# Fitting a nanobody to arginine decarboxylase proenzyme

The surface this nanobody covers is formed mainly by helices of its target, the arginine decarboxylase proenzyme from the TACK group. The patch is rich in arginine, with acidic, polar and hydrophobic side chains mixed in.

Target sequence: MQATQIAQGKIPVIGKHYYGEAYGIDPELLSDEERLRRIVIRAAELANMHLVEVNSWRFKGGDKEGVSVIALVLESHIAVHTWPAYGYATVDVYTCGERSDPLTAFRYITAQLRPKRYTINYSDRSYRYPK

Starting nanobody: QVQLQESGGGLVQAGSSLRLACAATGSSLRGDVAGWYRQAPGKQRGMVAIIIADDFTKYADSVKGRFTISRDNAKNTVYLQMNSLKPEDTATYYCHADGDEPRGRRRGLPDYWGQGTQVTVSS

This is the structural model for those sequences.
Amino acid sequence: MQATQIAQGKIPVIGKHYYGEAYGIDPELLSDEERLRRIVIRAAELANMHLVEVNSWRFKGGDKEGVSVIALVLESHIAVHTWPAYGYATVDVYTCGERSDPLTAFRYITAQLRPKRYTINYSDRSYRYPK
Amino acid sequence: QVQLQESGGGLVQAGSSLRLACAATGSSLRGDVAGWYRQAPGKQRGMVAIIIADDFTKYADSVKGRFTISRDNAKNTVYLQMNSLKPEDTATYYCHADGDEPRGRRRGLPDYWGQGTQVTVSS
């Protein structure tokens, strides 16, 4: 190997994670698996994230009744989990793509859920060379 | 069903301003995603600006600081204020909106496009 030209301070793996909770959502929307899938698919498109697969499941019974939608994207994932009994959902958008826009995906999903309020958090999950 | 009508395009000199308007009829744009896209001859249609939930905006890098998207819910209208126009901004500008689709199990993503308005910026 030629003398390395490794730039000091480069980040070998970028990790951008927006996540949060949404409250006061119409239970019928939170039970609509088909619509929640479409919301996640559209969010990926708006965020320049490339879908590989979308899986979803409608849970029945008890206080876990709700929907989960999990999208695998080339850049990482999008997840939405709902609890219609509480008008509550969690949203995660994680990407390692430099040109991905996870904030736009997060805001689109939360807007489509039409919550009375929501939280938004950011975590930098990048790999940095250890010292 | 939503119908979108653009207005405000025209021929202007570089450095001028224009304000595009996109009036919606048939349904409300009620905080859904709305935006402006443009297409120059021989190029693909590209995003210029979008607005989500009345307060989150995203812009193409080429227009940041010069263009501002906004909504007027009372008029059911989305605006694009275009300042410091350049010849490179010459294009047909299209309004786009994701609609609030009526309940349907397997319908595609609801979206609507206007017919376009021409913006030509001369040097």
């Amino acid at each position: 190997m030629q003398a390395t030209q490794i730039a000091q301070g480069k980040i070998p793996v970028i990790g951008k994670h927006y996540y949060g909770e949404a409250y006061g959502i119409d239970p019928e929307l939170l039970s609509d698996e088909e619509r929640l899938r479409r919301i996640v698919i559209r969010a990926a498109e708006l965020a320049n994230m490339h879908l590989v697969e979308v899986n979803s499941w409608r849970f029945k019974g008890g206080d876990k009744e709700g929907v989960s939608v999990i999208a695998l994207v080339l850049e990482s994932h999008i997840a939405v989990h709902t609890w219609p009994a509480y008008g509550y959902a969690t949203v995660d958008v994680y990407t390692c793509g430099e040109r991905s826009d996870p904030l736009t995906a997060f805001r689109y999903i939360t807007a489509q859920l039409r919550p009375k309020r929501y939280t938004i958090n950011y975590s930098d999950r990048s790999y940095r060379y250890p010292k | 069903q939503v119908q979108l009508q653009e207005s405000g395009g025209g021929l202007v000199q570089a450095g001028s301003s224009l304000r595009l308007a996109c009036a919606a009829t048939g349904s409300s744009l009620r905080g859904d995603v709305a935006g402006w896209y443009r297409q120059a001859p021989g190029k693909q249609r590209g995003m210029v600006a979008i607005i989500i939930a009345d307060d989150f905006t995203k812009y193409a890098d080429s227009v940041k600081g010069r263009f501002t998207i906004s909504r007027d819910n009372a008029k059911n209208t989305v605006y694009l204020q275009m300042n410091s126009l350049k010849p490179e901004d010459t294009a047909t500008y299209y309004c786009h909106a994701d609609g609030d689709e009526p309940r349907g199990r397997r319908r595609g993503l609801p979206d609507y496009w206007g017919q376009g308005t021409q913006v030509t910026v001369s040097s």

All structures and outcomes here come from computation, not from measurements of affinity. Residues are numbered sequentially along each chain, without an antibody numbering scheme. Mutations are always in the binder, and each candidate is compared with the baseline, the best design so far.

## The CDR2 face and its neighbours

Lys58→Ile is predicted to make binding weaker. In CDR2, the second binding loop, Lys58 forms a salt bridge with target Asp101, hydrogen-bonds to the backbone of target Leu46 and rests against target Thr104. Isoleucine keeps only the threonine contact, and the pose shifts. The charged tip of lysine seems to matter, and Lys58 stays.

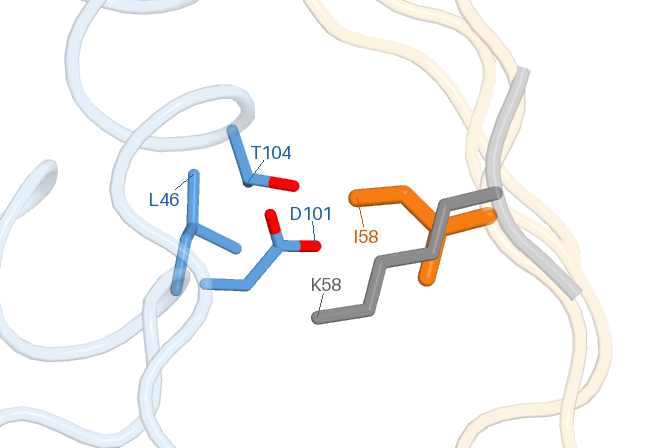
Lys58→Ile, with the old side chain in gray, the new one in orange, and target Leu46, Asp101 and Thr104 in blue. Each close-up shows one of several predicted models, with close polar atoms joined by dashes; the text goes by what most predictions agree on, which may be fewer bonds.

The Phe56→Tyr/Arg103→Tyr variant's modelled grip on the target is tighter than before. In CDR2, Tyr56 preserves the ring's packing against target Leu103, Thr104 and Arg107 and adds a hydrogen bond to that threonine. In CDR3, binder position 103 trades a salt bridge with target Asp32 for contact with target Leu29. The pose also moves, bringing binder Ile52 against target Arg107. Neither mutation can be credited alone, and both enter the baseline.

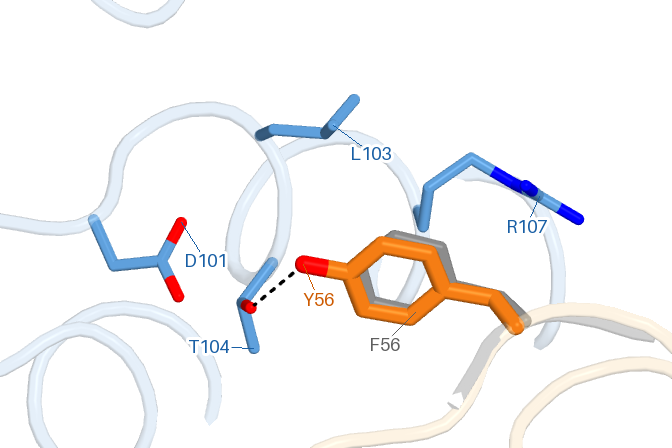
Phe56→Tyr beside target Asp101, Leu103, Thr104 and Arg107.

Swapping in Ile52→Tyr is expected to leave the nanobody a far weaker binder. Ile52 of CDR2 lies against target Arg107 and Tyr108, whereas the variant cannot be placed reliably on the target. The large ring may simply not fit. Ile52 is retained.

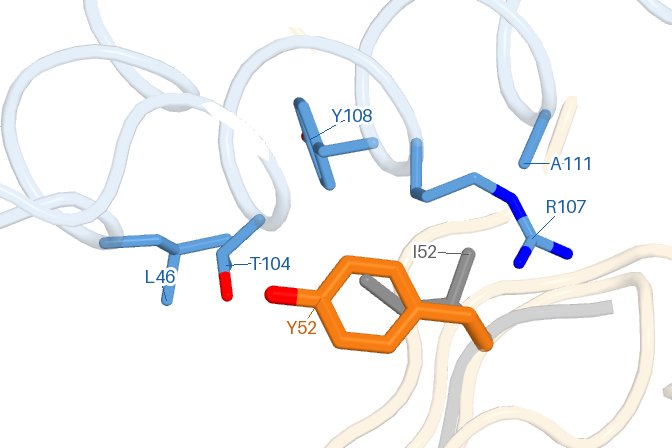
Ile52→Tyr laid onto the baseline's pose, among target Leu46, Thr104, Arg107, Tyr108 and Ala111.

The Ala53→Gly/His96→Glu variant probably binds worse, according to the prediction. CDR2 position 53 loses its faint contact with target Arg107 and Ala111. In CDR3, Glu96 forms a salt bridge with target Arg42, which histidine only grazes, while binder Asp100 stops packing against target Arg114. Glycine may loosen its loop, but the two effects cannot be separated. Despite the new salt bridge, the pair is dropped.

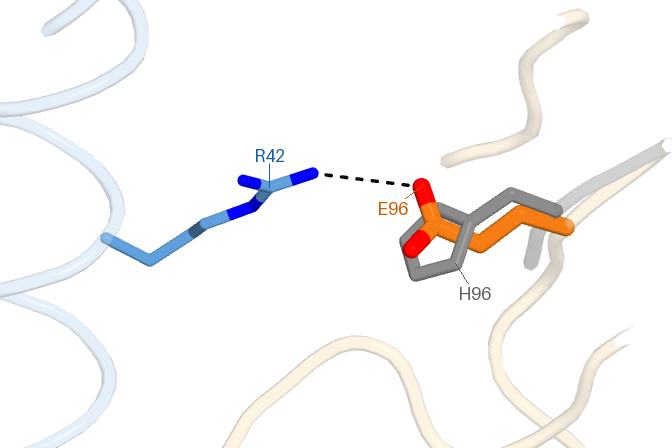
His96→Glu facing target Arg42.

## Around the target helix bearing Thr104 and Tyr108

Asp98→Glu makes predicted binding stronger. In the baseline, this CDR3 aspartate hydrogen-bonds to target Tyr108. Glutamate keeps that bond, forms a salt bridge with target Arg42 and packs against both residues, probably thanks to the reach of its extra methylene. Binder Leu109 also settles onto target Arg38 and Arg42. Glu98 is carried forward.

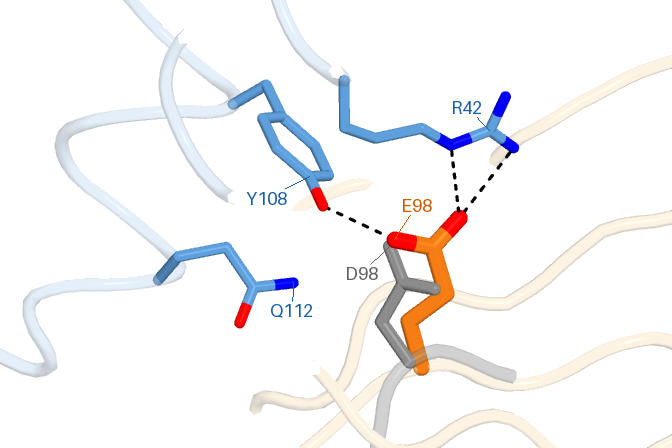
Asp98→Glu with target Arg42, Tyr108 and Gln112.

The Tyr56→Leu variant's computed grip is far looser than before. Leucine still meets target Thr104 and Arg107, but loses target Leu103 and all hydrogen bonding to the threonine. Nearby, binder Ile50 comes away from target Leu46. A smaller, purely hydrophobic side chain apparently cannot replace the phenol ring, so Tyr56 stays.

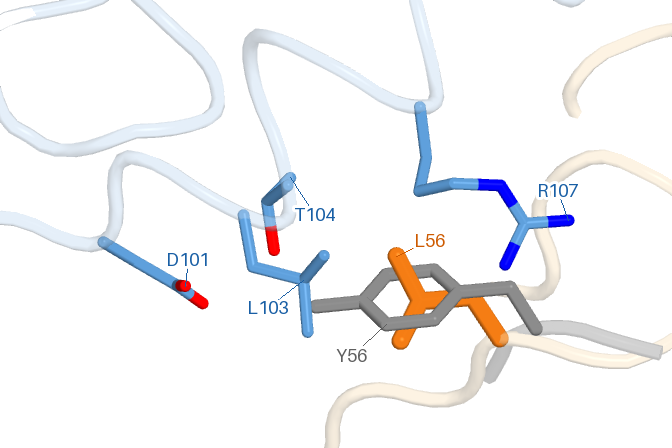
Tyr56→Leu against target Leu103, Thr104 and Arg107.

Swapping in Ile52→Leu/Gly99→Ala is predicted to give a far weaker binder. Leu52 touches target Arg107 and Tyr108 as isoleucine does, and CDR3 position 99 loses only marginal contacts. Elsewhere, the salt bridge to target Arg107 passes from binder Asp55 to Asp54, Tyr56 loses its bond to the backbone of target Thr104, and binder Leu109 leaves target Arg42. Either modest change of shape could be displacing its neighbours. Neither is kept.

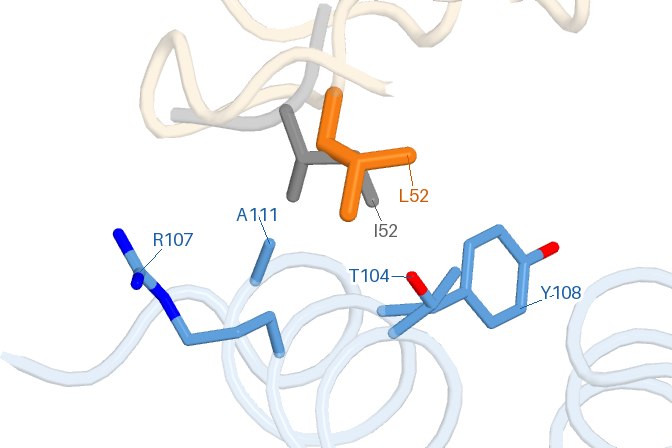
Ile52→Leu beside target Thr104, Arg107, Tyr108 and Ala111.

## CDR1 and the loops beside it

The Asp32→Ala variant probably binds better, by the model's account. This CDR1 mutation gives up a salt bridge with target Arg114, which alanine only brushes, and binder Asp100 loses its bridge to the same arginine. Binder Val33 gains contact with target Gln112, but the contacts do not readily explain the improvement. Ala32 joins the baseline.

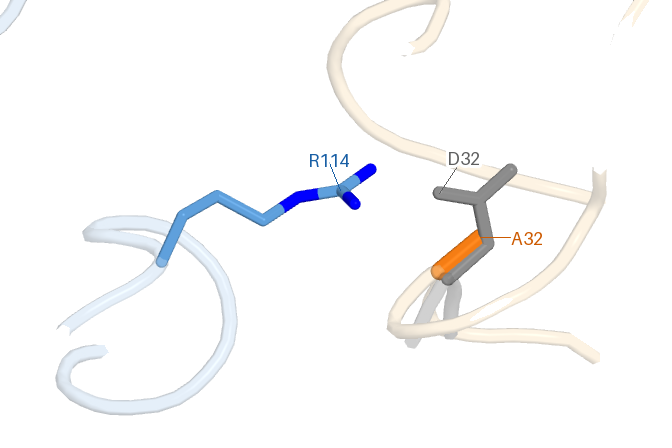
Asp32→Ala next to target Arg114.

Gly31→Glu/Tyr56→Gln makes computed binding far weaker. Gly31 of CDR1 only skims target Ala111 and Arg114, whereas Tyr56 is closely engaged with the helix. The variant yields no trustworthy pose. Loss of the ring is a plausible cause, given the leucine result, although Glu31 may contribute. The baseline stands.

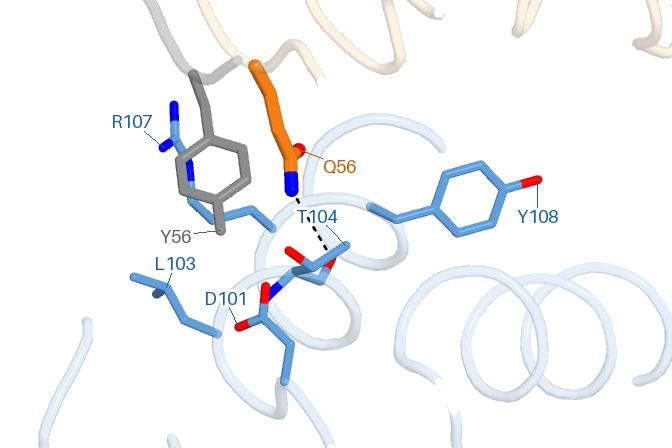
Tyr56→Gln with target Leu103, Thr104, Arg107 and Tyr108.

The Gly31→Ile/Ala32→Asp/Gly108→Pro variant's predicted grip is tighter than before. Ile31 makes no lasting contact, Asp32 restores its salt bridge with target Arg114, and binder Arg30 lies against that arginine despite their like charges. In CDR3, Pro108 packs against target Glu34, Arg35 and Arg38, which glycine scarcely reaches, and makes a backbone hydrogen bond to target Arg35. Proline may both fill space and stiffen the loop, though its share is not isolated. All three mutations are adopted, returning position 32 to aspartate.

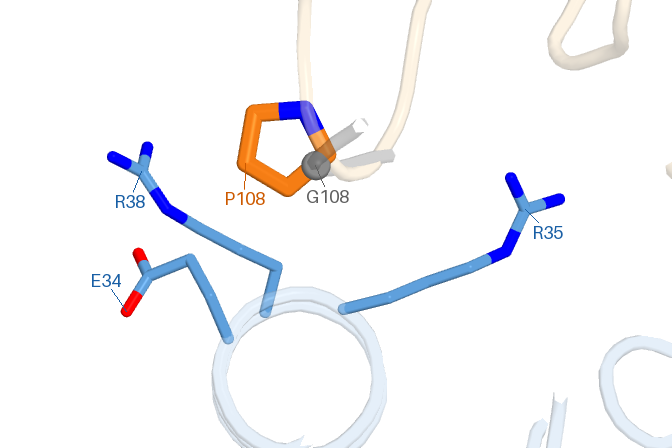
Gly108→Pro against target Glu34, Arg35 and Arg38.

Swapping in Val33→Ala is expected to leave the nanobody about as good a binder. Either side chain at this CDR1 position touches target Tyr108, suggesting that valine's extra methyl groups add little. The baseline keeps Val33.

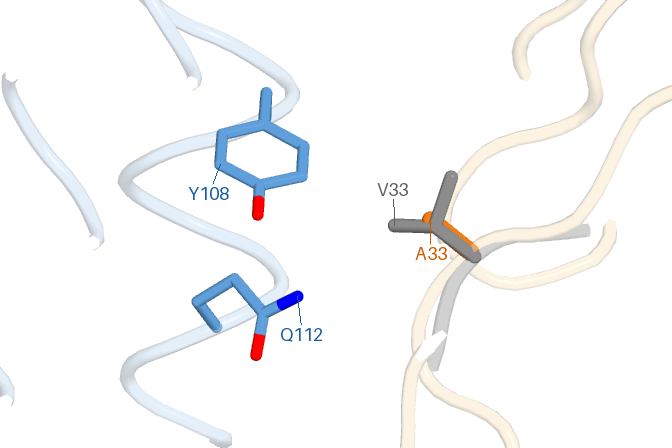
Val33→Ala near target Tyr108 and Gln112.

The Tyr56→Trp variant is predicted to bind worse. Tryptophan still covers target Leu103 and Arg107, but neither packs against nor hydrogen-bonds to target Thr104. The site seems to select for ring shape as well as aromatic character, and tyrosine remains.

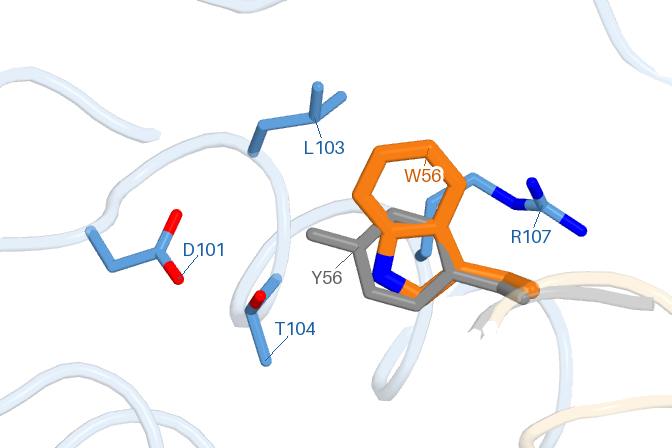
Tyr56→Trp beside target Leu103, Thr104 and Arg107.

Asp32→Glu makes essentially no difference to modelled binding. Glutamate holds the salt bridge with target Arg114 and adds packing against it and target Gln112. This edge of the site appears to accept either length of acid, and Asp32 stays.

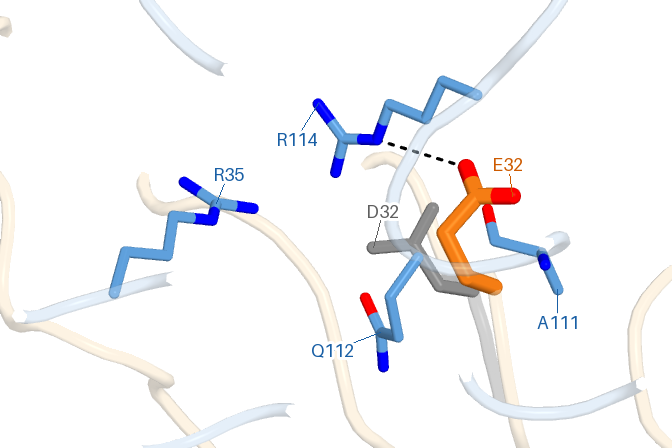
Asp32→Glu among target Arg35, Ala111, Gln112 and Arg114.

## From CDR2 across to the target helix bearing Arg35

The Tyr56→Leu/Asp100→Ala variant's computed grip is far looser than before. Leu56 again loses target Leu103 and the hydrogen bond to target Thr104. In CDR3, alanine removes Asp100's salt bridges with target Arg35 and Arg114. Since Tyr56→Leu alone is very costly in an earlier baseline, the price of losing the acid is unclear. Both mutations are discarded.

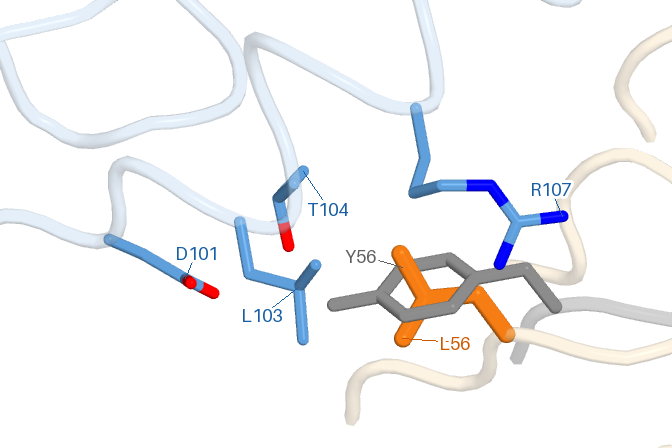
Tyr56→Leu with target Asp101, Leu103, Thr104 and Arg107.

Swapping in Asp55→Tyr/Tyr56→Trp/Pro108→Gln is predicted to leave a far weaker binder. CDR2 position 55 exchanges its salt bridge with target Arg107 for a hydrogen bond to target Tyr118. Trp56 does hydrogen-bond to target Thr104 here, but still fails to pack against it. Gln108 retains the backbone bond to target Arg35 without proline's packing. The losses may add up, and none of the mutations is kept.

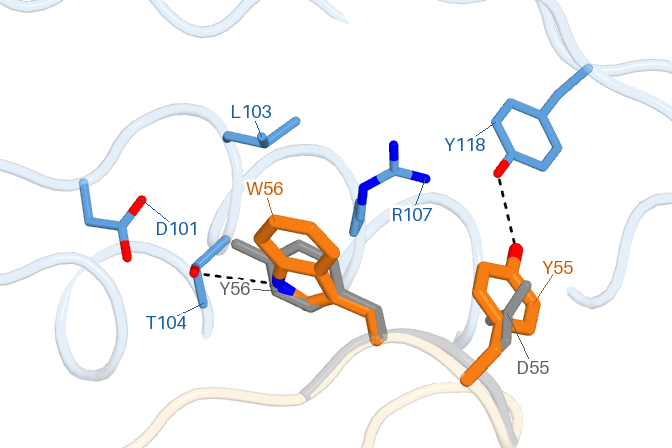
Asp55→Tyr/Tyr56→Trp with target Leu103, Thr104, Arg107 and Tyr118.

The Asp32→Asn/Leu109→Met variant probably binds worse, as modelled. Asn32 replaces the salt bridge with hydrogen bonds to target Gln112 and Arg114. In CDR3, Met109 keeps leucine's contacts with target Arg38 and Ile39 and also reaches target Arg42. The contacts offer no clear explanation, especially as removing the same charge with alanine is favored earlier. The baseline is unchanged.

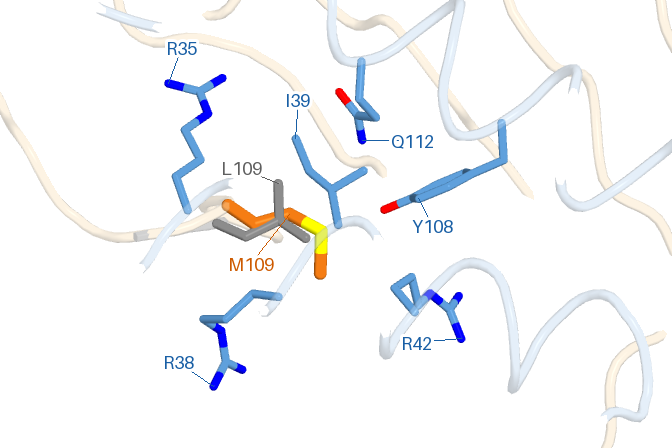
Leu109→Met among target Arg35, Arg38, Ile39 and Arg42.

Val33→Ala/Ala53→Ser/Asp100→Glu makes predicted binding weaker. Ala33 now only grazes target Tyr108, Ser53 is as peripheral as the alanine it replaces, and Glu100 preserves the salt bridges with target Arg35 and Arg114. Val33→Ala is neutral alone, so the cost presumably comes from the other mutations or from the combination. All three are set aside.

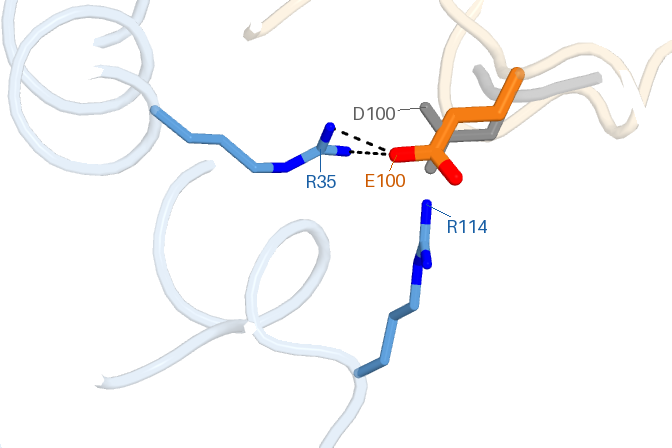
Asp100→Glu with target Arg35 and Arg114.

The Pro108→Leu/Leu109→Phe variant's modelled grip is looser than before. Leu108 touches only target Glu34, losing target Arg35 and Arg38 along with the backbone hydrogen bond. Phe109 keeps target Arg38 but loses target Ile39. The bulkier pair seems to sit less closely on the helix, and the baseline is retained.

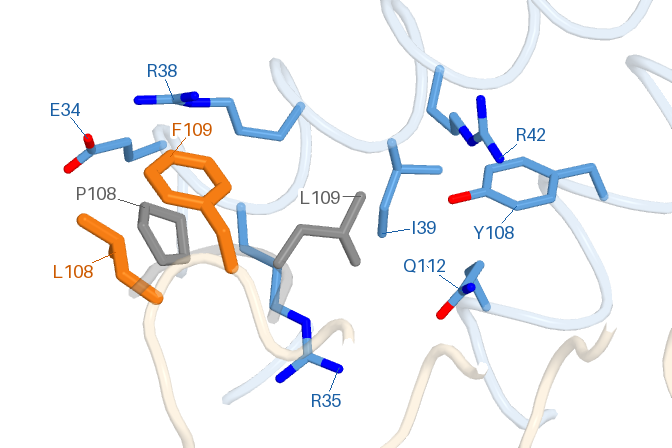
Pro108→Leu/Leu109→Phe beside target Glu34, Arg35, Arg38 and Ile39.

## The whole interface

The best design overall carries Gly31→Ile/Phe56→Tyr/Asp98→Glu/Arg103→Tyr/Gly108→Pro. It is predicted to bind far better than the starting nanobody, and its interface is modelled with confidence.

Final sequence: QVQLQESGGGLVQAGSSLRLACAATGSSLRIDVAGWYRQAPGKQRGMVAIIIADDYTKYADSVKGRFTISRDNAKNTVYLQMNSLKPEDTATYYCHAEGDEPYGRRRPLPDYWGQGTQVTVSS

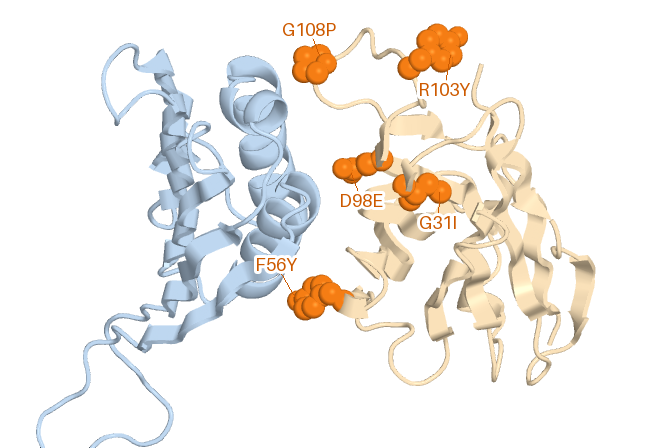
The final complex, with the target in pale blue, the binder in pale orange, and side chains that differ from the start as orange spheres.

The predictions favor a CDR2 that fits the target closely. Binder position 56 does best with tyrosine, which spans target Leu103, Thr104 and Arg107 and hydrogen-bonds to the threonine. Beside it, the favored arrangement has a compact Ile52 against target Tyr108, Lys58 paired with target Asp101, and Asp55 paired with target Arg107.

In CDR3, the predictions favor glutamate at position 98, long enough to engage both target Arg42 and Tyr108. They also support Asp100 between target Arg35 and Arg114, and Pro108 with Leu109 along the helix bearing target Arg38, although that evidence, like the evidence for Asp55, comes only from combined mutations. CDR1 is more forgiving at positions 32 and 33.

The changes to avoid are removing or enlarging the ring at binder position 56, placing a large ring at 52, replacing Lys58 with a hydrophobic residue, and adding bulk at 108 and 109 together. Even on this arginine-rich surface, an extra acid or salt bridge does not guarantee stronger predicted binding.